The target is an S1 RNA-binding domain-containing protein from Pseudomonadota, with the sequence: MELFGEHCSHCSRRADEATRDVESWLKCEFMVDKVGQEFTGVVSSVTSFGLFVELDKVFIDGLIHVTALGDDYYHFDASKHRLLGERTNKSFRLGDSLKVQVVKVNLDDKKIDLALVGAEQKKKVVSKRFKRKQR

The starting binder is a nanobody, numbered sequentially along its chain: QVQLVESGGGLVQPGRSLRLSCAASGYLSSYNPVAWYRQAPGKQRELVASILGTSETDYADSVKGRFTISRDNGKNTVYLQMNSLKPEDTAVYYCNVENKNYWGQGTQVTVSS

Computed backbone of the complex, before any changes:
């Protein structure tokens, strides 16, 4: 009785493992042709290493490394599920909507690297240039 | 679904060492960040250490220099070597795959004279 239950659970677990591995590889293969393209996405997890972002429509996760979040030092706050910039007080939180660019796809490691196409950085740059012409 | 099983906890005297293990029973790529959290009674769960890949690590200030996180991709296992243990380290320690919200059941570490 226990042996049958364990055997069935073991087989189901192995099938799930194979399915997830193939899905991850197929997602990465799909994204290879998307390098350089921009997507909207939602922060699906916040880690001390950066933001995992689930891309809209395709539902594929990628990582924005913490060093790629901008010119600041970001500290991870696990209890609040956020990264907080020391200098700017900019924060990134679970569930945030972001615009990102696909930078690199590594099929062997099944990883997708993203860069932040930050609306604040775009707005800040445009706003500063326009504001500097106020005379 | 990945299952995480922590082991290696116990009761030890201050100044001693313990090594915690977190064994994963399913697919887990090295690009999934793995963290150790701890929760003392009446306190919020806090991050202790995390690892991305095999070598990129981060530590809470309270454990830097005393704790070392490591990862063996061949054995699908993440370790936390805890040296120079203090009573303040007493907690239930949980293993977590941060980008997939997988949690273990926890292992008790008690540091008491």
């Amino acid at each position: 009785m226990e042996l049958f239950g364990e055997h069935c659970s073991h087989c189901s677990r192995r099938a799930d493992e194979a399915t997830r591995d193939v899905e991850s590889w197929l997602k990465c293969e799909f994204m290879v042709d998307k390098v350089g393209q921009e997507f909207t996405g939602v922060v699906s997890s916040v880690t001390s290493f950066g933001l995992f972002v689930e891309l809209d429509k395709v539902f594929i996760d990628g990582l924005i490394h913490v060093t790629a979040l901008g010119d600041d030092y970001y500290h991870f706050d696990a209890s609040k599920h956020r990264l907080l910039g020391e200098r700017t007080n900019k924060s990134f939180r679970l569930g945030d909507s972001l615009k990102v660019q696909v930078v690199k796809v590594n099929l062997d490691d099944k990883k997708i690297d993203l860069a932040l196409v930050g609306a604040e950085q775009k707005k800040k740059v445009v706003s500063k240039r326009f504001k500097r012409k106020q005379r | 679904q990945v299952q995480l099983v922590e082991s290696g906890g116990g009761l030890v005297q201050p100044g001693r060492s313990l090594r915690l293990s977190c064994a994963a029973s399913g697919y887990l790529s090295s690009y999934n960040p793995v963290a150790w959290y701890r929760q003392a009674p009446g306190k919020q769960r806090e991050l202790v250490a995390s690892i991305l890949g095999t070598s990129e690590t981060d530590y809470a200030d309270s454990v830097k220099g005393r704790f070392t996180i490591s990862r063996d991709n061949g054995k699908n296992t993440v370790y936390l070597q805890m040296n120079s243990l203090k009573p303040e380290d007493t907690a239930v320690y949980y293993c977590n795959v941060e980008n997939k919200n997988y949690w273990g059941q926890g292992t008790q570490v008690t540091v008491s004279s």

All structures and effects on binding described here are inferred by computation, and none has been measured.

The S50E substitution, in the binder's CDR2, is predicted to destabilize the complex severely. S50 hydrogen-bonds to target S48 and rests against target F49, whereas the glutamate variant cannot be placed reliably on the target. A longer, charged side chain probably fits poorly in the space that serine occupies.

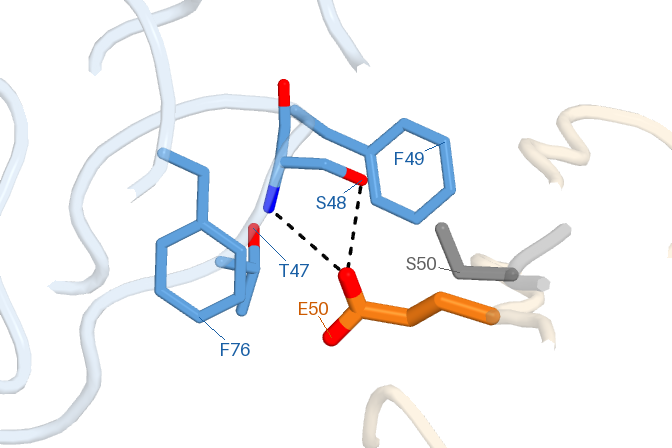
S50E is shown with target T47, S48, F49 and F76, with the old side chain in gray, the new one in orange and target residues in blue. These views use one predicted model apiece and draw its polar contacts as dashes; some don't hold up in repeat predictions, and the text doesn't count them.

With G26H, in CDR1, computed binding stays about level. Histidine lies against target E17, which glycine only grazes, but neighboring binder Y27 loses its hydrogen bond to target D21. The gain and loss may cancel, and the starting nanobody remains the parent sequence.

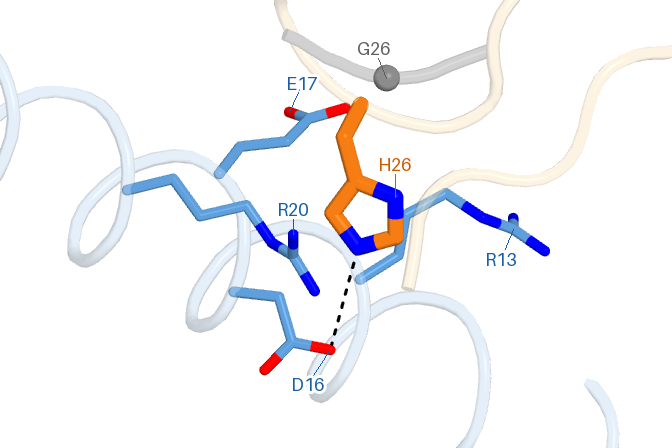
G26H is shown near target R13, D16, E17 and R20.

T57Y, in CDR2, also leaves predicted stability essentially unchanged. Threonine and tyrosine both merely brush target F49, so the added ring finds no substantial new contact.

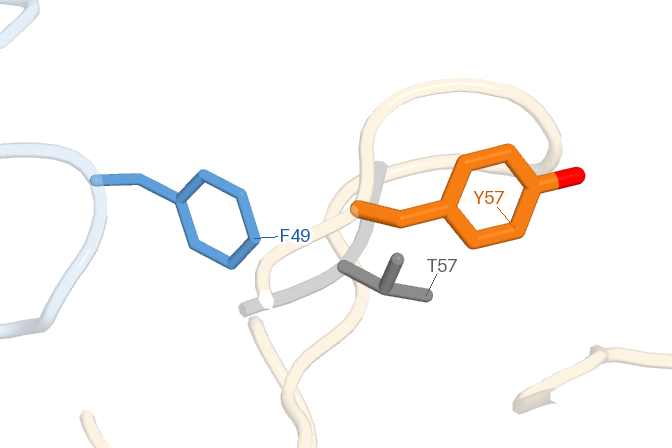
T57Y appears with target F49.

Computed binding falls sharply with P33H, in CDR1. Histidine meets the same target residues as proline, T47, F49 and F52, but the nanobody shifts. Binder Y27 loses its packing and hydrogen bond with target D21, and binder E98 no longer rests on target T47. This largely hydrophobic patch seems to suit the compact proline ring, accepting a larger, polar one only at the expense of contacts elsewhere.

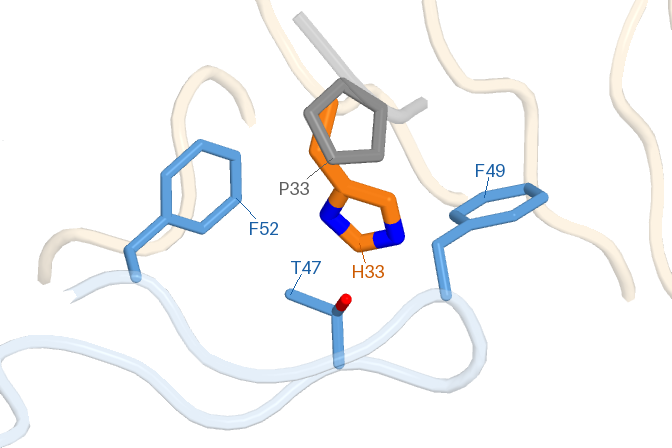
P33H is drawn with target T47, F49 and F52.

The Y27T design, altered in CDR1, is predicted to bind about as well as the parent sequence and is not adopted. Threonine keeps contact with target D21 while giving up tyrosine's hydrogen bond to it and the packing against target E17. Those interactions apparently contribute little here.

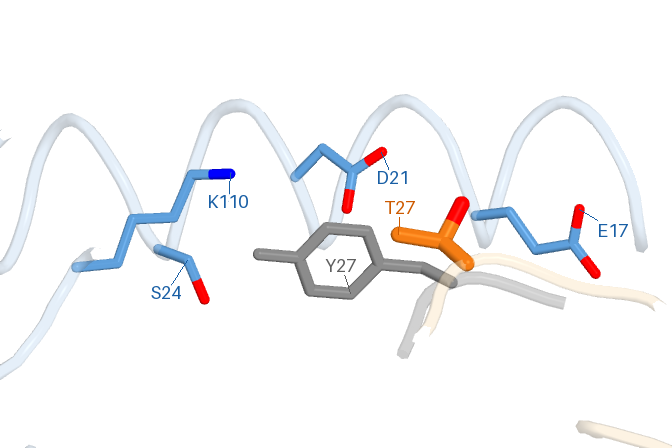
Y27T is shown with target E17, D21, S24 and K110.

Y31E, also in CDR1, is predicted to stabilize the complex. Tyrosine lies against target L63 and K111, while glutamate makes only glancing contact with target S24, F52, D109 and K110. Packing therefore does not explain the gain, though attraction between the carboxylate and the nearby lysines might. Y31E enters the parent sequence.

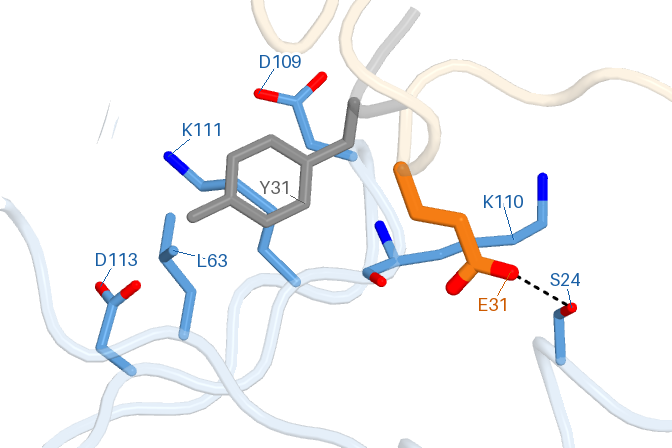
Y31E appears among target S24, L63, D109, K110, K111 and D113.

On this background, I51T in CDR2 lowers computed binding. Either residue only skims target F49, so the contacts offer no explanation. Isoleucine at this position commonly points into a nanobody's core, and may support the loop from within.

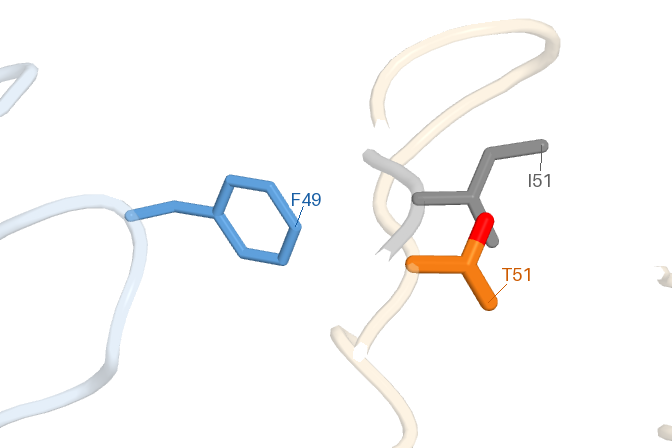
I51T is drawn with target F49.

The T57I substitution is predicted to destabilize the complex. The marginal contact with target F49 disappears, while binder N76 gains a hydrogen bond to target E17. These changes do not clearly account for the decline, and because tyrosine is tolerated here in the starting sequence, added bulk alone is an unlikely cause.

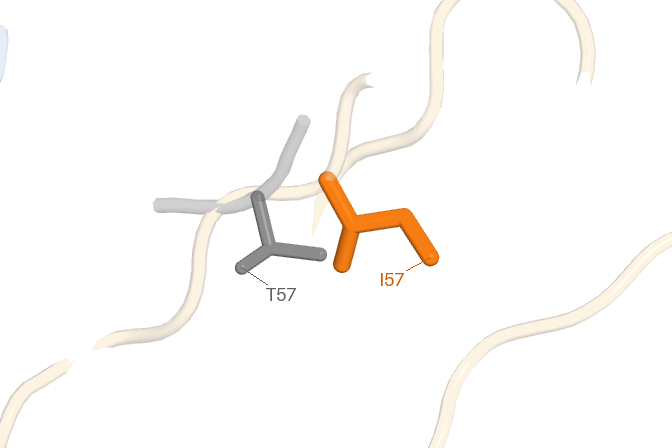
T57I is shown with no target residue near enough to draw.

Computed binding drops steeply in the S50Y design. In place of serine's hydrogen bond to target S48 and its packing against target F49, there is again no dependable bound arrangement. Since neutral tyrosine and charged glutamate fare alike, limited room is a plausible common cause.

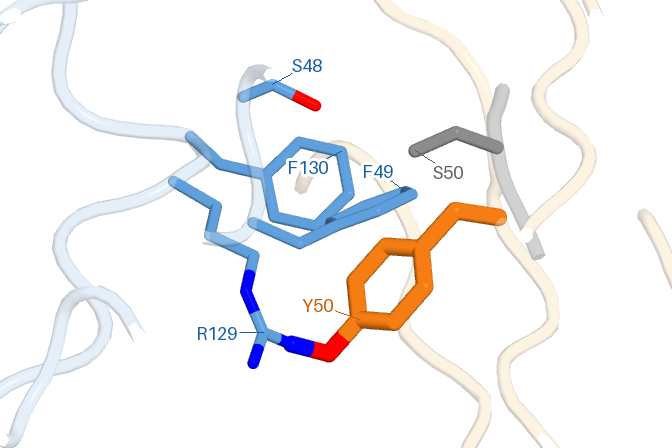
S50Y appears with target S48, F49, R129 and F130.

With L52W, in CDR2, computed binding goes up. Leucine touches target F49 and K111, and tryptophan retains these while reaching target F52 and L63. Its broad indole ring probably covers this hydrophobic surface more fully. CDR1 also gains contacts: binder S30 settles against target D109, and binder E31 forms a backbone-to-backbone hydrogen bond with D109 and lies against target K110. The parent sequence now carries Y31E and L52W.

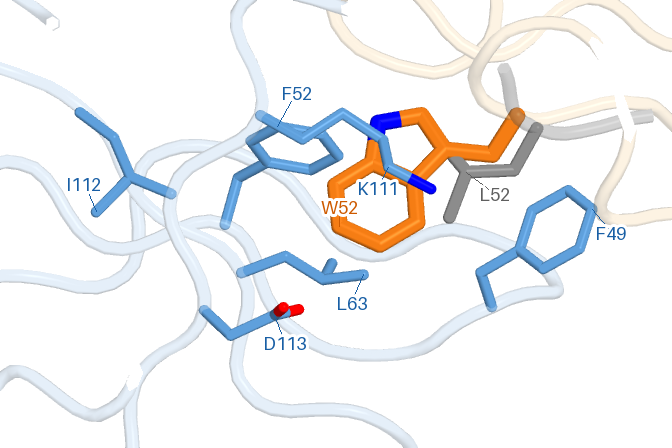
L52W is shown with target F49, F52, L63, K111, I112 and D113.

E98Q, in CDR3, is predicted to destabilize the complex. Glutamate sits against target T47 and S48 and hydrogen-bonds to both the side chain and backbone of S48. Glutamine keeps the T47 contact and the side-chain bond, but loses the backbone bond and the packing with S48. The two residues are similar in size, which suggests that the site prefers a carboxylate, whose oxygens can both accept hydrogen bonds.

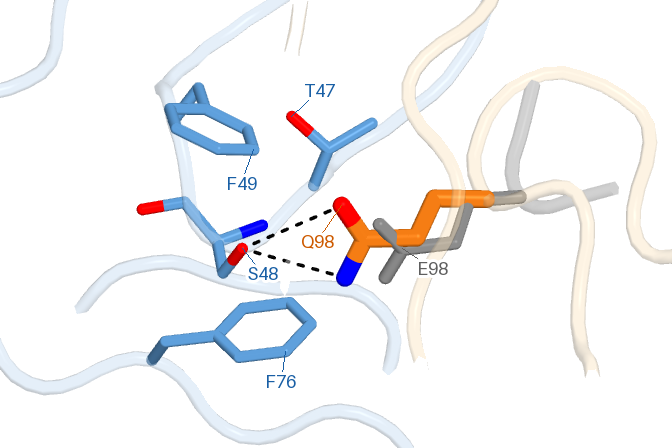
E98Q is drawn with target T47, S48, F49 and F76.

A large fall in computed binding follows I51W. Isoleucine has only a faint contact with target F49, yet its replacement leaves the binding geometry uncertain. Taken with I51T, this suggests a structural role that neither a smaller polar residue nor a bulky aromatic one can fill, perhaps in positioning binder S50 and W52.

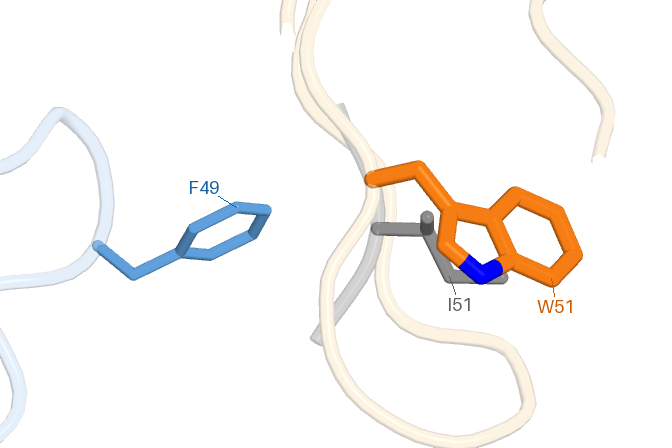
I51W appears with target F49.

S29G, in CDR1, is predicted to stabilize the complex. Serine only grazes target K110 and glycine has no persistent target contact, so direct interactions do not explain the result. Glycine's greater backbone freedom may help adjacent residues settle against the target. S29G joins Y31E and L52W in the parent sequence.

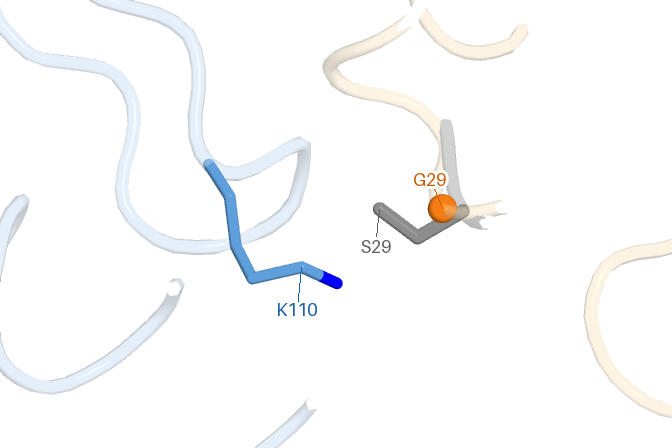
S29G is shown with target K110.

The S50D design sends computed binding far down. Aspartate preserves the hydrogen bond to target S48 and the contact with target F49, but packing is lost between binder P33 and target T47, and between binder E98 and target S48. Even a modest enlargement seems to disturb this region, and a negative charge near binder E98 could add to the cost.

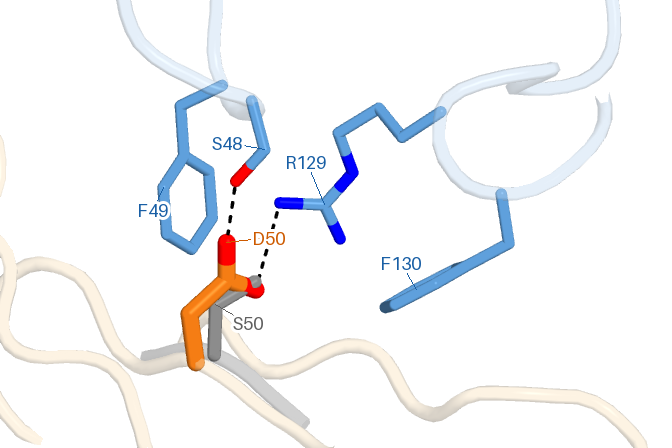
S50D is drawn with target S48, F49, R129 and F130.

In CDR1, S30F is predicted to destabilize the complex. Both residues lie against target D109, but phenylalanine has no hydroxyl to maintain serine's hydrogen bond to the D109 backbone. Binder T54 also loses a hydrogen bond to D109. This acidic target loop appears better served by small polar partners than by a large nonpolar ring.

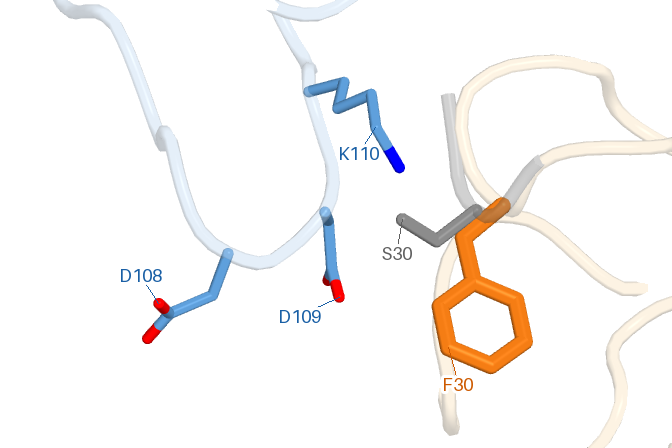
S30F appears with target D108, D109 and K110.

Computed binding goes down with E31S. Serine retains the backbone hydrogen bond with target D109 and the packing against target K110, but lacks glutamate's salt bridge to K110 and its hydrogen bond to target S24. Binder Y27 gains a hydrogen bond to target D21, evidently without making up the difference. Glutamate's reach and charge both seem to matter.

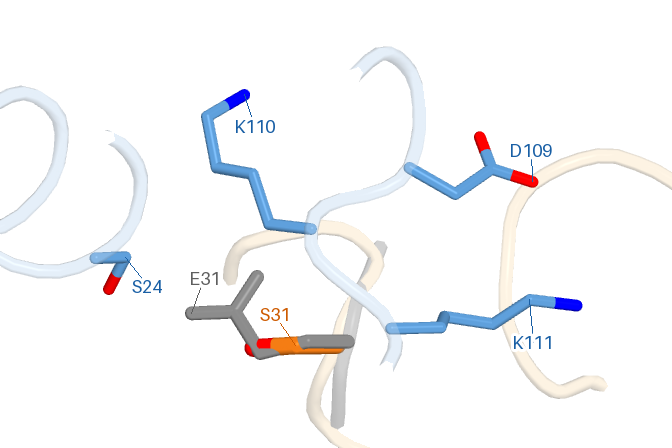
E31S is shown with target S24, D109, K110 and K111.

The best design combines S29G, Y31E and L52W. Its computed binding is far above that of the starting nanobody, and its interface is predicted with confidence.

Its sequence is: QVQLVESGGGLVQPGRSLRLSCAASGYLGSENPVAWYRQAPGKQRELVASIWGTSETDYADSVKGRFTISRDNGKNTVYLQMNSLKPEDTAVYYCNVENKNYWGQGTQVTVSS

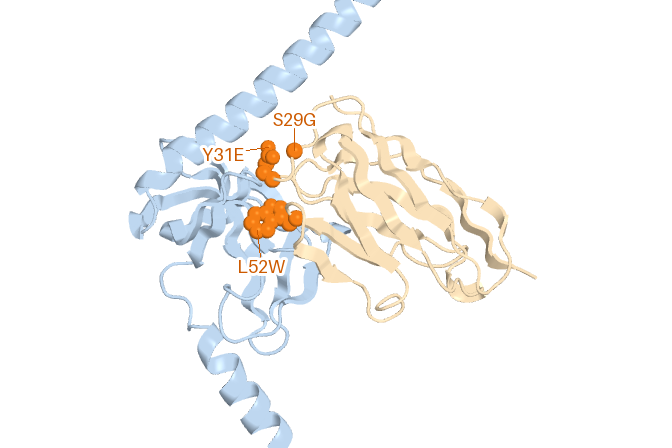
The whole final complex is shown with the target in pale blue, the binder in pale orange and the side chains that differ from the start as orange spheres.

Against this target, the predictions favor hydrophobic cover for the surface formed by F49, F52 and L63, with each binder side chain sized to its place. That means a broad aromatic ring at position 52 and a compact proline at 33, with binder N99 also resting on target F52. Beside this patch, target S48 is best matched by a small hydroxyl at binder position 50 and a carboxylate at 98.

Around target D109, K110 and K111, the predictions favor hydrogen bonds and complementary charge. Binder S30 and T54 bond to D109, while binder E31 and E56 form salt bridges with K110 and K111, respectively. Glycine at binder position 29 and isoleucine at 51 are preferred despite little or no target contact, possibly for their effects on loop shape.

The substitutions tried at binder positions 26 and 27 make little predicted difference, and position 57 accepts tyrosine better than isoleucine. The predictions argue most strongly against larger side chains at 33, 50 and 51, and also against a bulky nonpolar residue at 30 or removal of the carboxylate at 31 or 98.